# An antibody Fv against a nuclear transport factor 2 family protein

The surface covered by this antibody combines a short loop, the strands beside it, a helical patch and a second loop farther along the chain. It belongs to a nuclear transport factor 2 family protein from Rhabdothermincola, and the sequence shown may be only one domain of it.

Target: MSGPDALARRAAQRYVDAVNDADGERLLALFDEHATLLHPTGRYEGHASIRRFYEEIVFAGRARLRPGRLVAEDRTAMLEFFATSPLADADAAPLRTLDVFTVDGNGAITELVVYYL

Starting Fv: VH: DVQLQESGPSLVKPSQTLSLTCSVTGDSITYGAWSWIRKFPGNRLEYMGYVTLFGNAHYNPSLKSRISITRDTSKNQYYLDLNSVTTEDTATYYCANFRGEYWGQGTLVTVSA VL: DIVLTQSPATLSVTPGNSVSLSCRASQSVGNTLHWYQQKSHESPRLLIKYATTLMSGIPSRFSGSGSGTDFTLSINSVETEDFGMYFCQQHFLGKSTFGGGTKLEIK

In silico complex, binder last:
């Protein structure tokens, strides 16, 4: 029996894989149609806005995510990331983030909040 | 319509701190991220940094030891502090939203003894 | 850091003729390249975002092309109001850099 924390945990894990594969269609499919992304750079609502964020910032920046601690309870998962890019200076420290995923009863991401650490 | 307006001194002495205010009208600064950019004599633009949606800031590494960008959501303003200025900091300073859609008119700051 | 090299530094043109302005990145930036116009005594104005997307209210004589490392801003049939500075900009992991600019001036 899959609990709500298992749904949130799986969504976070699938998110990492989709981002690292630069698979925009698979990534978008993880989000509810009306999902909201709250990111240090702005608020992105709905599939069209979220798609543009990932295409224009994350994929164009060739972001590579190394996951850290993952904690899930109820419909919420919190996942640490260490983000790098081959476009960054070779000695640049990874960008550390904390991503907070909220999912619905089907495991679709309804809200993603990104904090820089 | 969103409008941005820079304010502050036009003349600063070397070694002092340059402090500027950006006043934002037409939208809440809590709904976006907000930048400072400067233009040197000779038309070179430098991105200085921005304050995030959440109120913390990120800076151009070349300025990181001297720069602070903060905001006051109750006044709908955000600020630039640049410490230990030299004549090389003479520039026109602009505030703008992160996406570059809205810009202030710019304010010339001269650093001179 | 990613360096944006704009060429030419100055471009003299007779109104009515078409021009292309170049921006080359030192490494691939995908499509995260934006174009600004700055006329004398004015603030920069965003013309094109993400290499090709024309901003609302910008005349259709402006267009952008390219991806990766080589980008072009094209102005079809230059008008007198188009003279001024043109800058490219990119964003990467919370950092941004500008190109050195191209001055478009009347011949």
């Amino acid at each position: 029996m899959s609990g709500p924390d298992a749904l949130a945990r799986r969504a976070a894990q699938r998110y990492v894989d989709a981002v690292n594969d630069a698979d925009g269609e698979r990534l978008l499919a993880l989000f509810d149609e009306h999902a909201t992304l709250l990111h240090p750079t702005g608020r992105y609502e709905g599939h069209a806005s979220i798609r543009r964020f990932y295409e224009e910032i994350v994929f164009a920046g060739r972001a590579r995510l190394r996951p850290g601690r993952l904690v899930a309870e109820d419909r919420t998962a919190m996942l640490e990331f260490f983000a790098t890019s081959p476009l960054a200076d070779a000695d640049a420290a990874p960008l550390r983030t904390l991503d907070v995923f909220t999912v619905d009863g089907n495991g679709a991401i309804t809200e993603l909040v990104v904090y820089y650490l | 319509d969103v409008q941005l307006q820079e304010s502050g001194p036009s003349l600063v002495k070397p070694s002092q701190t340059l402090s500027l205010t950006c006043s934002v009208t037409g939208d809440s600064i809590t709904y976006g991220a907000w930048s400072w950019i400067r233009k040197f004599p000779g038309n070179r633009l430098e991105y200085m940094g921005y304050v995030t949606l959440f109120g913390n800031a990120h800076y151009n590494p070349s300025l990181k030891s001297r720069i602070s960008i903060t905001r006051d959501t109750s006044k709908n303003q955000y600020y630039l502090d640049l410490n230990s200025v030299t004549t090389e900091d003479t520039a026109t300073y602009y505030c703008a939203n992160f996406r570059g859609e809205y810009w202030g008119q710019g304010t010339l700051v001269t650093v001179s003894a | 850091d990613i360096v944006l090299t704009q060429s030419p530094a100055t471009l003299s043109v007779t109104p009515g003729n078409s021009v292309s302005l170049s921006c080359r990145a030192s490494q691939s930036v995908g499509n995260t390249l934006h174009w600004y116009q700055q006329k004398s005594h004015e603030s920069p104005r965003l013309l094109i975002k993400y290499a090709t997307t024309l901003m609302s209210g910008i005349p259709s004589r402006f267009s952008g092309s390219g991806s990766g490392t080589d980008f072009t801003l094209s102005i079809n049939s230059v008008e007198t109001e188009d003279f001024g500075m043109y800058f490219c900009q990119q964003h990467f992991l919370g950092k941004s850099t500008f190109g050195g600019g191209t001055k478009l001036e009347i011949k």

All structures and binding effects described here came from computation, and none from experiment. Numbering runs sequentially along each chain rather than following an antibody scheme. Binder residues are marked VH or VL, and unmarked residues belong to the target.

At the start, VH lay against the target's Pro40–Thr41 loop and nearby strands, while VL reached Glu56, Gly61 and the Leu87–Asp89 loop. Each variant was made from the best design so far, called the baseline, and compared with it.

## VL at the helical patch and the Leu87 loop

The first variant combined VL Ser28 to Phe, VL Val29 to Pro and VL Tyr50 to Arg, and it was a poorer predicted binder. VL Ser28 had grazed Leu87, VL Val29 had made no lasting contact, and VL Tyr50 had rested on Glu56. Arginine might seem a natural partner for that glutamate, but the variant could not be placed reliably on the target, and no single mutation could be blamed.

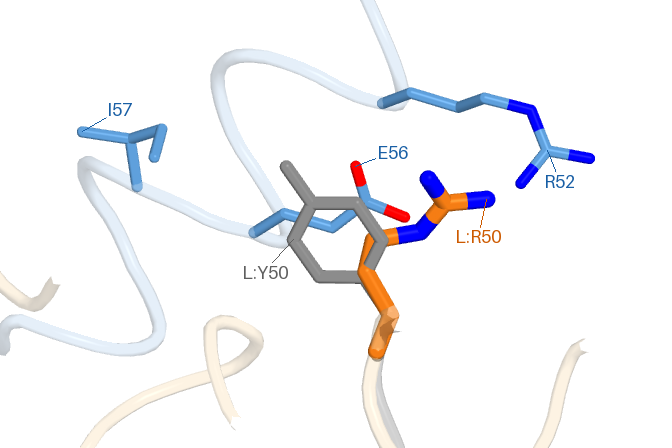
VL Tyr50 to Arg, laid onto the earlier pose near Arg52, Glu56 and Ile57, with the old side chain gray, the new one orange and the target's residues blue. Dashes in these pictures mark polar contacts in a single prediction; the description keeps to bonds found in a majority of the models.

## VH around Pro40 and the neighboring strands

Changing VH Phe54 to Tyr reduced predicted binding. This CDR-H2 phenylalanine had lain against Leu38, His39, Pro40, Val113 and Tyr115, a largely nonpolar patch. With tyrosine, the modelled complex became uncertain. The added hydroxyl may have lacked either room or a hydrogen-bonding partner.

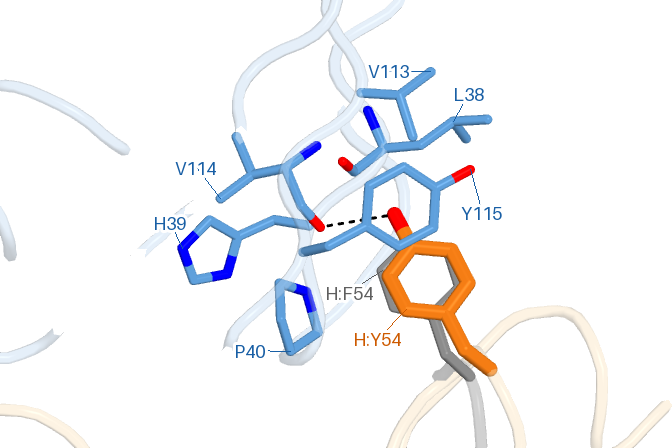
VH Phe54 to Tyr beside Leu38, His39, Pro40, Val113 and Tyr115.

VH Tyr31 to Asn gave a better predicted binder, which became the baseline. The tyrosine, in CDR-H1, had no consistent contact with the target, whereas asparagine lightly touched Arg43. A small polar residue may have sat more comfortably beside the arginine, although so faint a contact explained little by itself.

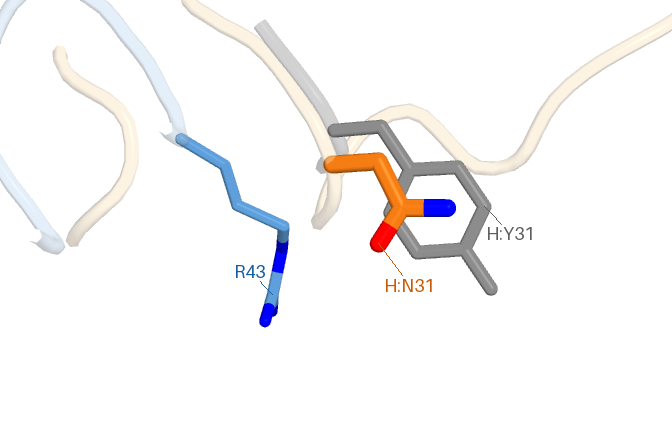
VH Tyr31 to Asn near Arg43.

With VH Thr52 to Trp, the Fv was expected to be a much weaker binder. Threonine had fitted against Pro40, and the tryptophan variant found no dependable binding position. The large indole probably crowded a spot where CDR-H2 closely approached the target.

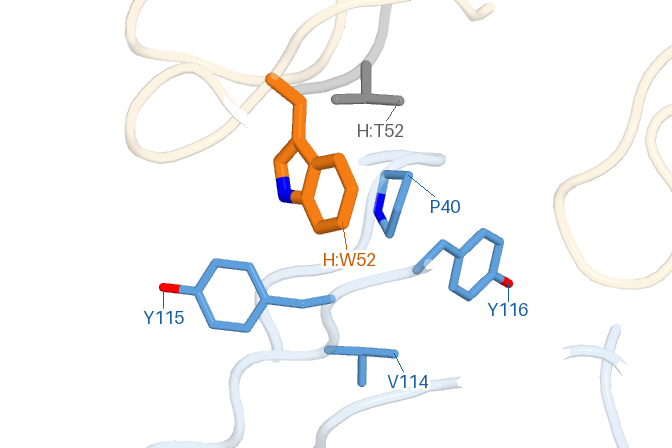
VH Thr52 to Trp with Pro40, Val114, Tyr115 and Tyr116.

Predicted binding fell sharply when VH Phe54 was changed to Asp. The ring that had covered the patch from Leu38 to Tyr115 was gone, and no trustworthy arrangement emerged. Aspartate offers little nonpolar surface, and burying its charge there would probably have been costly.

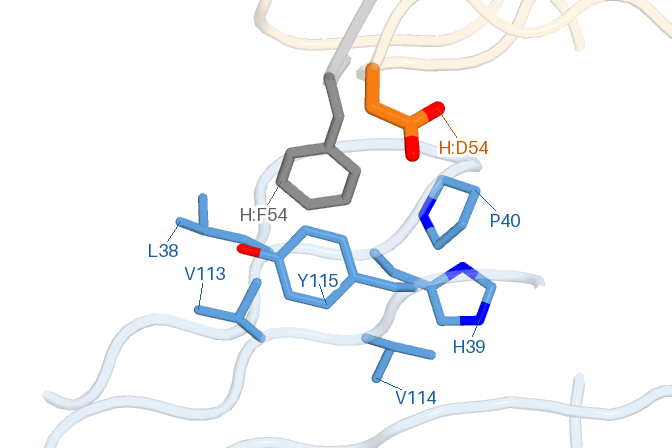
VH Phe54 to Asp near Leu38, Pro40, Val113 and Tyr115.

Together, VH Tyr50 to Phe, VH Leu53 to Gln and VH Phe54 to Pro made a far poorer predicted binder. VH Tyr50 had only brushed Pro40, Thr41 and Tyr116, but VH Leu53 had packed against Leu38, His39, Pro40 and Gly42 and shared a backbone hydrogen bond with Pro40. The variant's placement was unresolved. Proline removed the aromatic ring and could have distorted CDR-H2, though its share of the loss was not isolated.

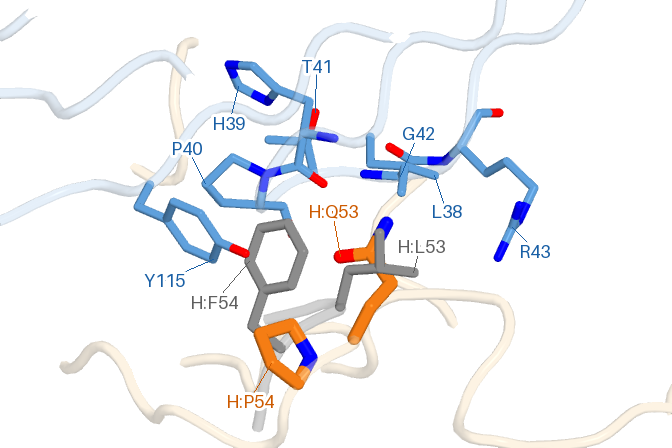
VH Leu53 to Gln and VH Phe54 to Pro, laid onto the earlier pose beside Leu38 through Arg43 and Tyr115.

VH Leu53 to Arg, on its own, greatly reduced predicted binding. Leucine's close fit along the Pro40 loop gave way to a complex that could not be modelled with confidence. A long, charged side chain may have been hard to accommodate so near the target's backbone, with the positive Arg43 also close by.

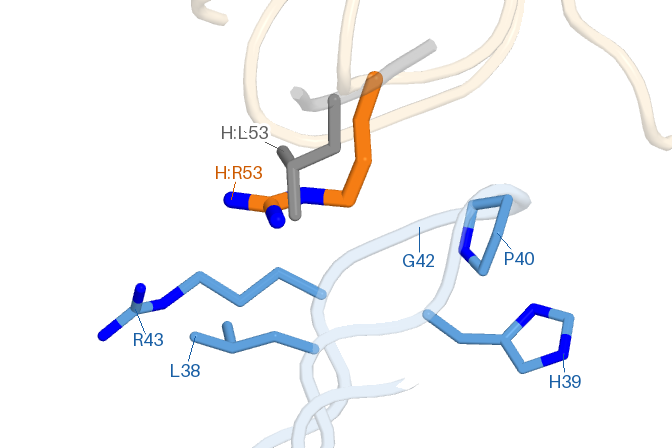
VH Leu53 to Arg with Leu38, His39, Pro40, Gly42 and Arg43.

## The VL edge and CDR-H2

VL Ser28 to Leu, VL Asn31 to Phe and VL Phe92 to His left predicted binding essentially unchanged, so the baseline was kept. VL Leu28 and VL Phe31 turned light touches into packing on Leu87 and Ala60, respectively. However, VL His92 only skimmed Ala88, where phenylalanine had engaged Gly61, Leu87 and Ala88.

Hydrogen bonds from VL Asp1 to Asp89 and from VL Gln27 to Leu87 also disappeared, as did the packing of VH His58 on Tyr116. The gains and losses may have cancelled.

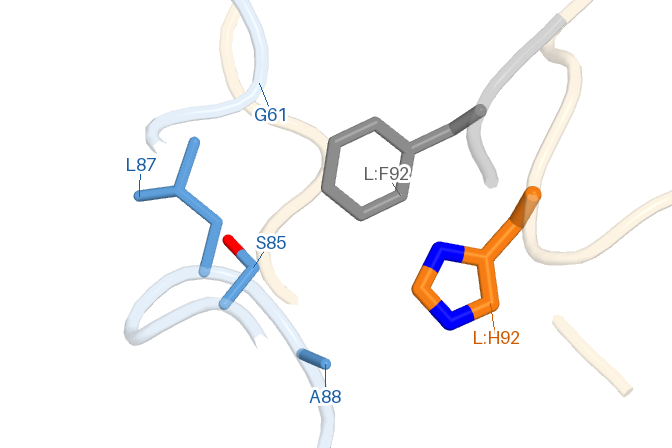
VL Phe92 to His near Gly61, Ser85, Leu87 and Ala88.

A variant carrying VH Phe54 to Leu, VL Asn31 to Gln and VL Tyr50 to Trp was expected to bind much more weakly. It altered the ring beside Pro40, a marginal contact with Glu56 and Ala60, and the tyrosine resting on Glu56 and Ile57. Each replacement kept its residue's broad chemical character, yet the combination yielded no reliable complex, and the cause could not be narrowed to one site.

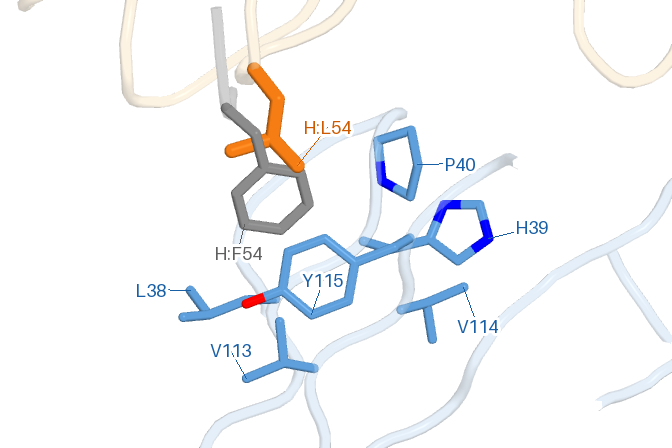
VH Phe54 to Leu among Leu38, His39, Pro40, Val113 and Tyr115.

The mutation VL Asn31 to Asp produced a poorer predicted binder. Asparagine had lightly touched Glu56 and Ala60, but aspartate reached only Ala60, and the backbone hydrogen bond from VL Asp1 to Asp89 was lost. Since the two side chains are nearly the same shape, repulsion from Glu56 was a plausible cause.

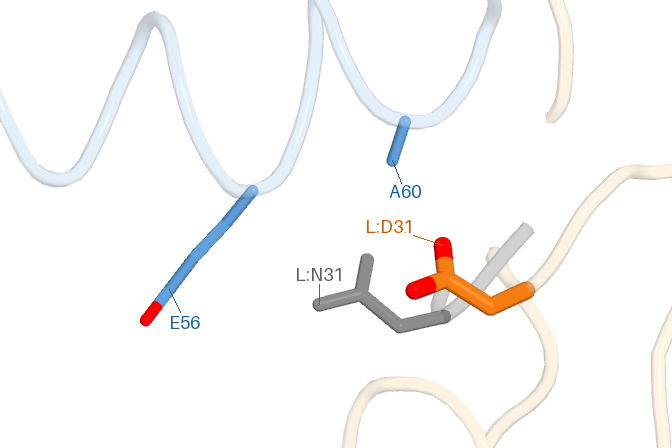
VL Asn31 to Asp near Glu56 and Ala60.

For VH Thr52 to Ile, predicted binding was greatly reduced. The contact with Pro40 could no longer be assessed, because the Fv had no settled position. Isoleucine branches like threonine but is larger and lacks its hydroxyl. Taken with the tryptophan result, this suggested a need for small size, the hydroxyl or both.

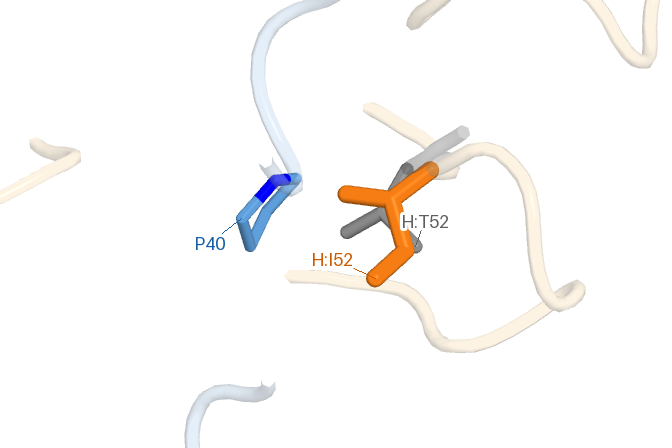
VH Thr52 to Ile, laid onto the earlier pose beside Pro40.

VH Leu53 to Thr made a far better predicted binder and was carried forward as the baseline. Threonine gave up leucine's packing on Leu38 and His39 but stayed against Pro40 and Gly42, kept the backbone hydrogen bond with Pro40, and added a hydrogen bond to the backbone of His39. A short hydroxyl-bearing side chain apparently suited this loop's exposed peptide groups better than leucine or arginine did.

Elsewhere, VH Asn31 now packed on Arg43 and formed a backbone hydrogen bond with it, and VH Arg99 gained a salt bridge with Glu56. These came at the expense of the VH His58 packing and the VL Asp1 and VL Gln27 hydrogen bonds.

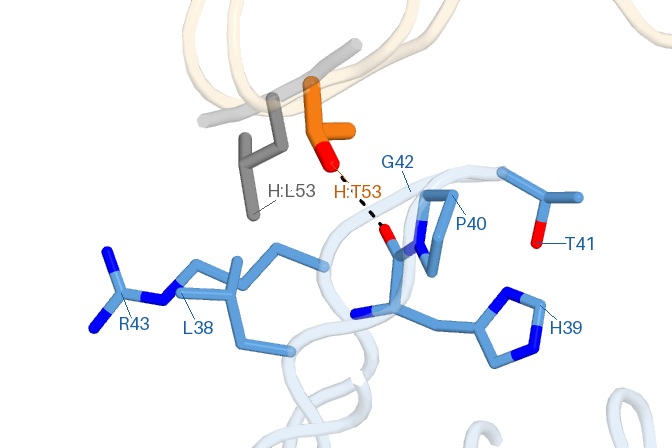
VH Leu53 to Thr along the stretch from Leu38 to Arg43.

## CDR-H3 and CDR-L3 near Thr41

Predicted binding was greatly improved by VH Arg99 to Phe, VL Phe92 to Tyr and VL Gly94 to Leu, and all three entered the baseline. VH Arg99 had paired with Glu56 and both packed and hydrogen-bonded with Tyr44, but it also lay near the like-charged Arg52. Its replacement packed on Thr41 instead. VL Leu94 reached Pro40, Thr41 and Tyr116, where glycine had made no stable contact. VL Tyr92 merely brushed Ala88 and Ala92, giving up phenylalanine's packing on Gly61, Ser85 and Leu87.

The Fv also shifted on the target. VH Thr53 gained a hydrogen bond to the Gly42 backbone, and VL Ser28 bonded to the Leu87 backbone and packed on Ala88. Meanwhile, VL Tyr50 lost its hydrogen bond and packing with Glu56, and VL Thr32 left Leu87. Closer nonpolar enclosure of Pro40 and Thr41 may have outweighed these losses, but the gain could be credited only to the mutations as a set.

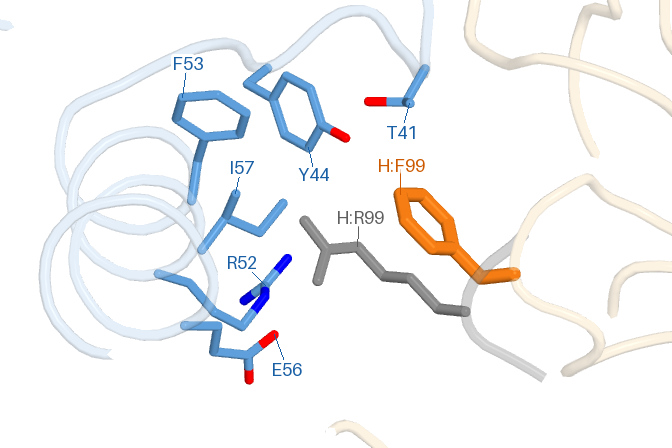
VH Arg99 to Phe with Thr41, Tyr44, Arg52, Glu56 and Ile57.

## The Leu38–Tyr115 patch and the VL rim

VH Phe54 to Thr was expected to be a much weaker binder. Of the patch that phenylalanine had covered, threonine reached only Leu38. The neighboring VH Thr53 picked up Leu38 but lost its packing on Pro40 and hydrogen bonds to the backbones of Pro40 and Gly42. The ring therefore seemed to help hold its neighbor in place.

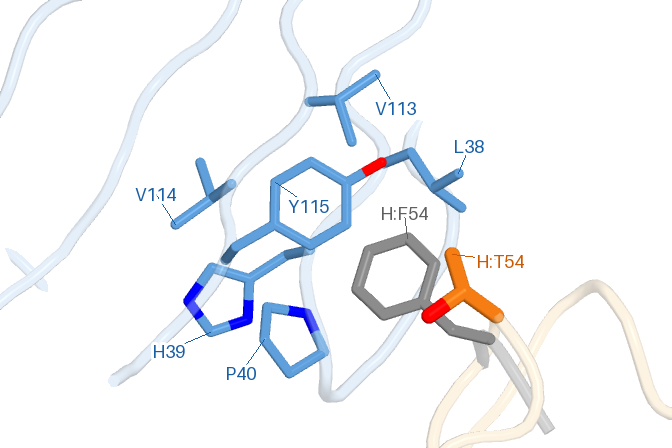
VH Phe54 to Thr near Leu38, His39, Pro40, Val113 and Tyr115.

Replacing VL Tyr50 with Asp lowered predicted binding. By then the tyrosine only grazed Glu56 and Ile57, but aspartate made no persistent contact at all, and VL Ser28 stopped packing on Asp89. As at VL position 31, a negative charge near Glu56 may have been unfavorable.

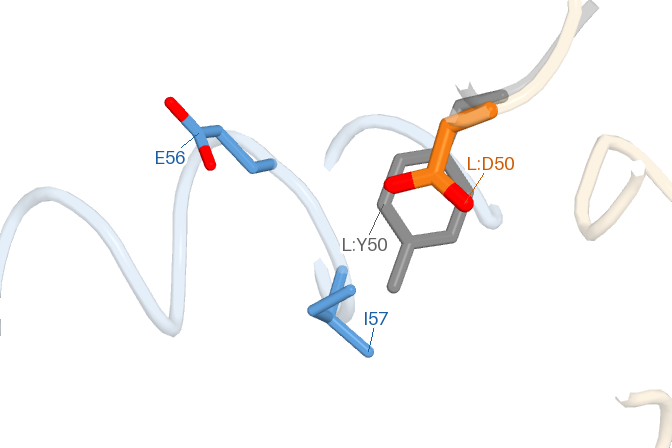
VL Tyr50 to Asp near Glu56 and Ile57.

The combination of VH Ala33 to Ser, VH Thr52 to Trp and VH Phe54 to Gln was a far poorer predicted binder. The original residues had packed on Thr41, Pro40 and the Leu38–Tyr115 patch, respectively, and the variant could not be positioned with any certainty. The tryptophan had already been damaging alone, so little could be learned about the serine or glutamine.

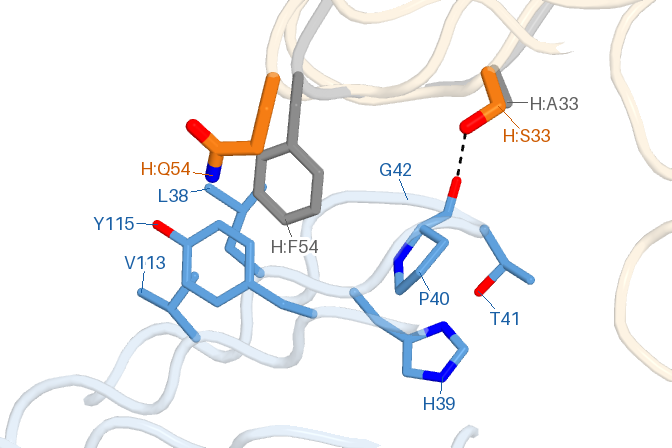
VH Phe54 to Gln and VH Ala33 to Ser with Leu38 through Gly42, Val113 and Tyr115.

With VL Ser28 to Thr, predicted binding was reduced. Threonine kept serine's hydrogen bond to the Leu87 backbone and its packing on Ala88 and Asp89, but a backbone hydrogen bond to Asp89 was missing. The extra methyl group may have nudged CDR-L1, although this small difference was only a tentative explanation.

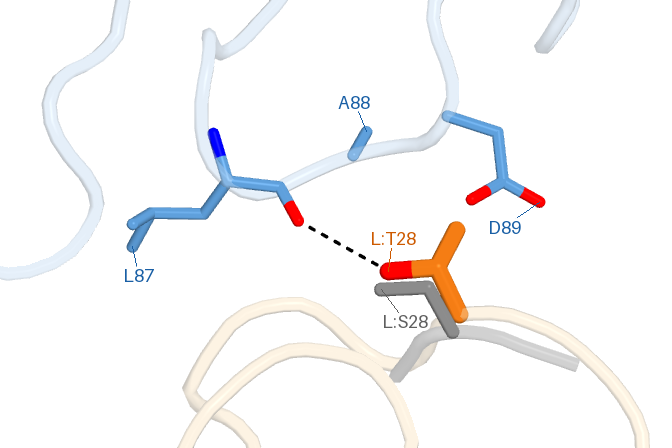
VL Ser28 to Thr beside Leu87, Ala88 and Asp89.

VH Phe54 to Leu, this time alone, gave a poorer predicted binder. Leucine still met Leu38 and Tyr115 but not His39, Pro40 or Val113, and VH Thr53 lost its packing on Pro40. The penalty was milder than with threonine, suggesting that nonpolar bulk partly replaced the ring without matching its reach.

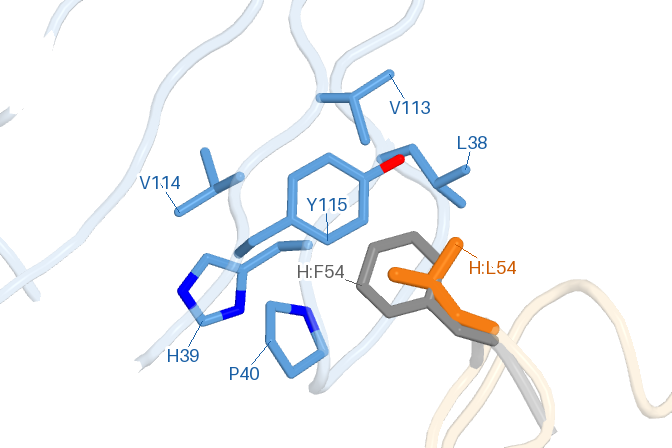
VH Phe54 to Leu with Leu38, His39, Pro40, Val113 and Tyr115.

## What the predictions favored at this surface

The best design carried VH Tyr31 to Asn, VH Leu53 to Thr, VH Arg99 to Phe, VL Phe92 to Tyr and VL Gly94 to Leu. It was a far better predicted binder than the starting Fv, and its interface was modelled with confidence.

Final Fv: VH: DVQLQESGPSLVKPSQTLSLTCSVTGDSITNGAWSWIRKFPGNRLEYMGYVTTFGNAHYNPSLKSRISITRDTSKNQYYLDLNSVTTEDTATYYCANFFGEYWGQGTLVTVSA VL: DIVLTQSPATLSVTPGNSVSLSCRASQSVGNTLHWYQQKSHESPRLLIKYATTLMSGIPSRFSGSGSGTDFTLSINSVETEDFGMYFCQQHYLLKSTFGGGTKLEIK

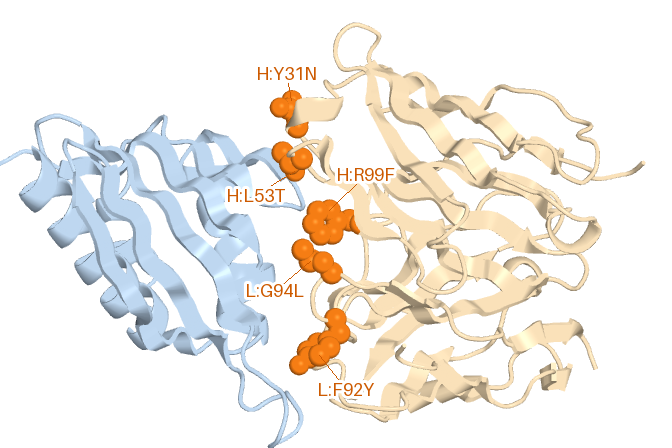
The whole final complex, with the target pale blue, the binder pale orange and the side chains that differ from the start as orange spheres.

The predictions favored a close grip on the target's Pro40–Thr41 loop, carried chiefly by CDR-H2. VH position 52 did best with a compact threonine against Pro40, position 53 with a threonine hydrogen-bonding to the backbones of His39, Pro40 and Gly42, and position 54 with a phenylalanine spanning the adjacent nonpolar patch. Asparagine was preferred to tyrosine at VH position 31, beside Arg43.

Nonpolar side chains surrounded Thr41: VH Ala33, VH Phe98, VH Phe99 and VL Leu94, the last two supported only as part of a combination. At the rim, VL Ser28 hydrogen-bonded to the Leu87–Asp89 loop, VL Leu93 packed on Leu95, and VL Lys49 formed a salt bridge with Glu56.

The changes to avoid, by these predictions, were larger nonpolar residues at VH position 52, arginine at VH position 53, smaller or more polar replacements for VH Phe54, threonine at VL position 28, and aspartate at VL positions 31 or 50, near the target's Glu56.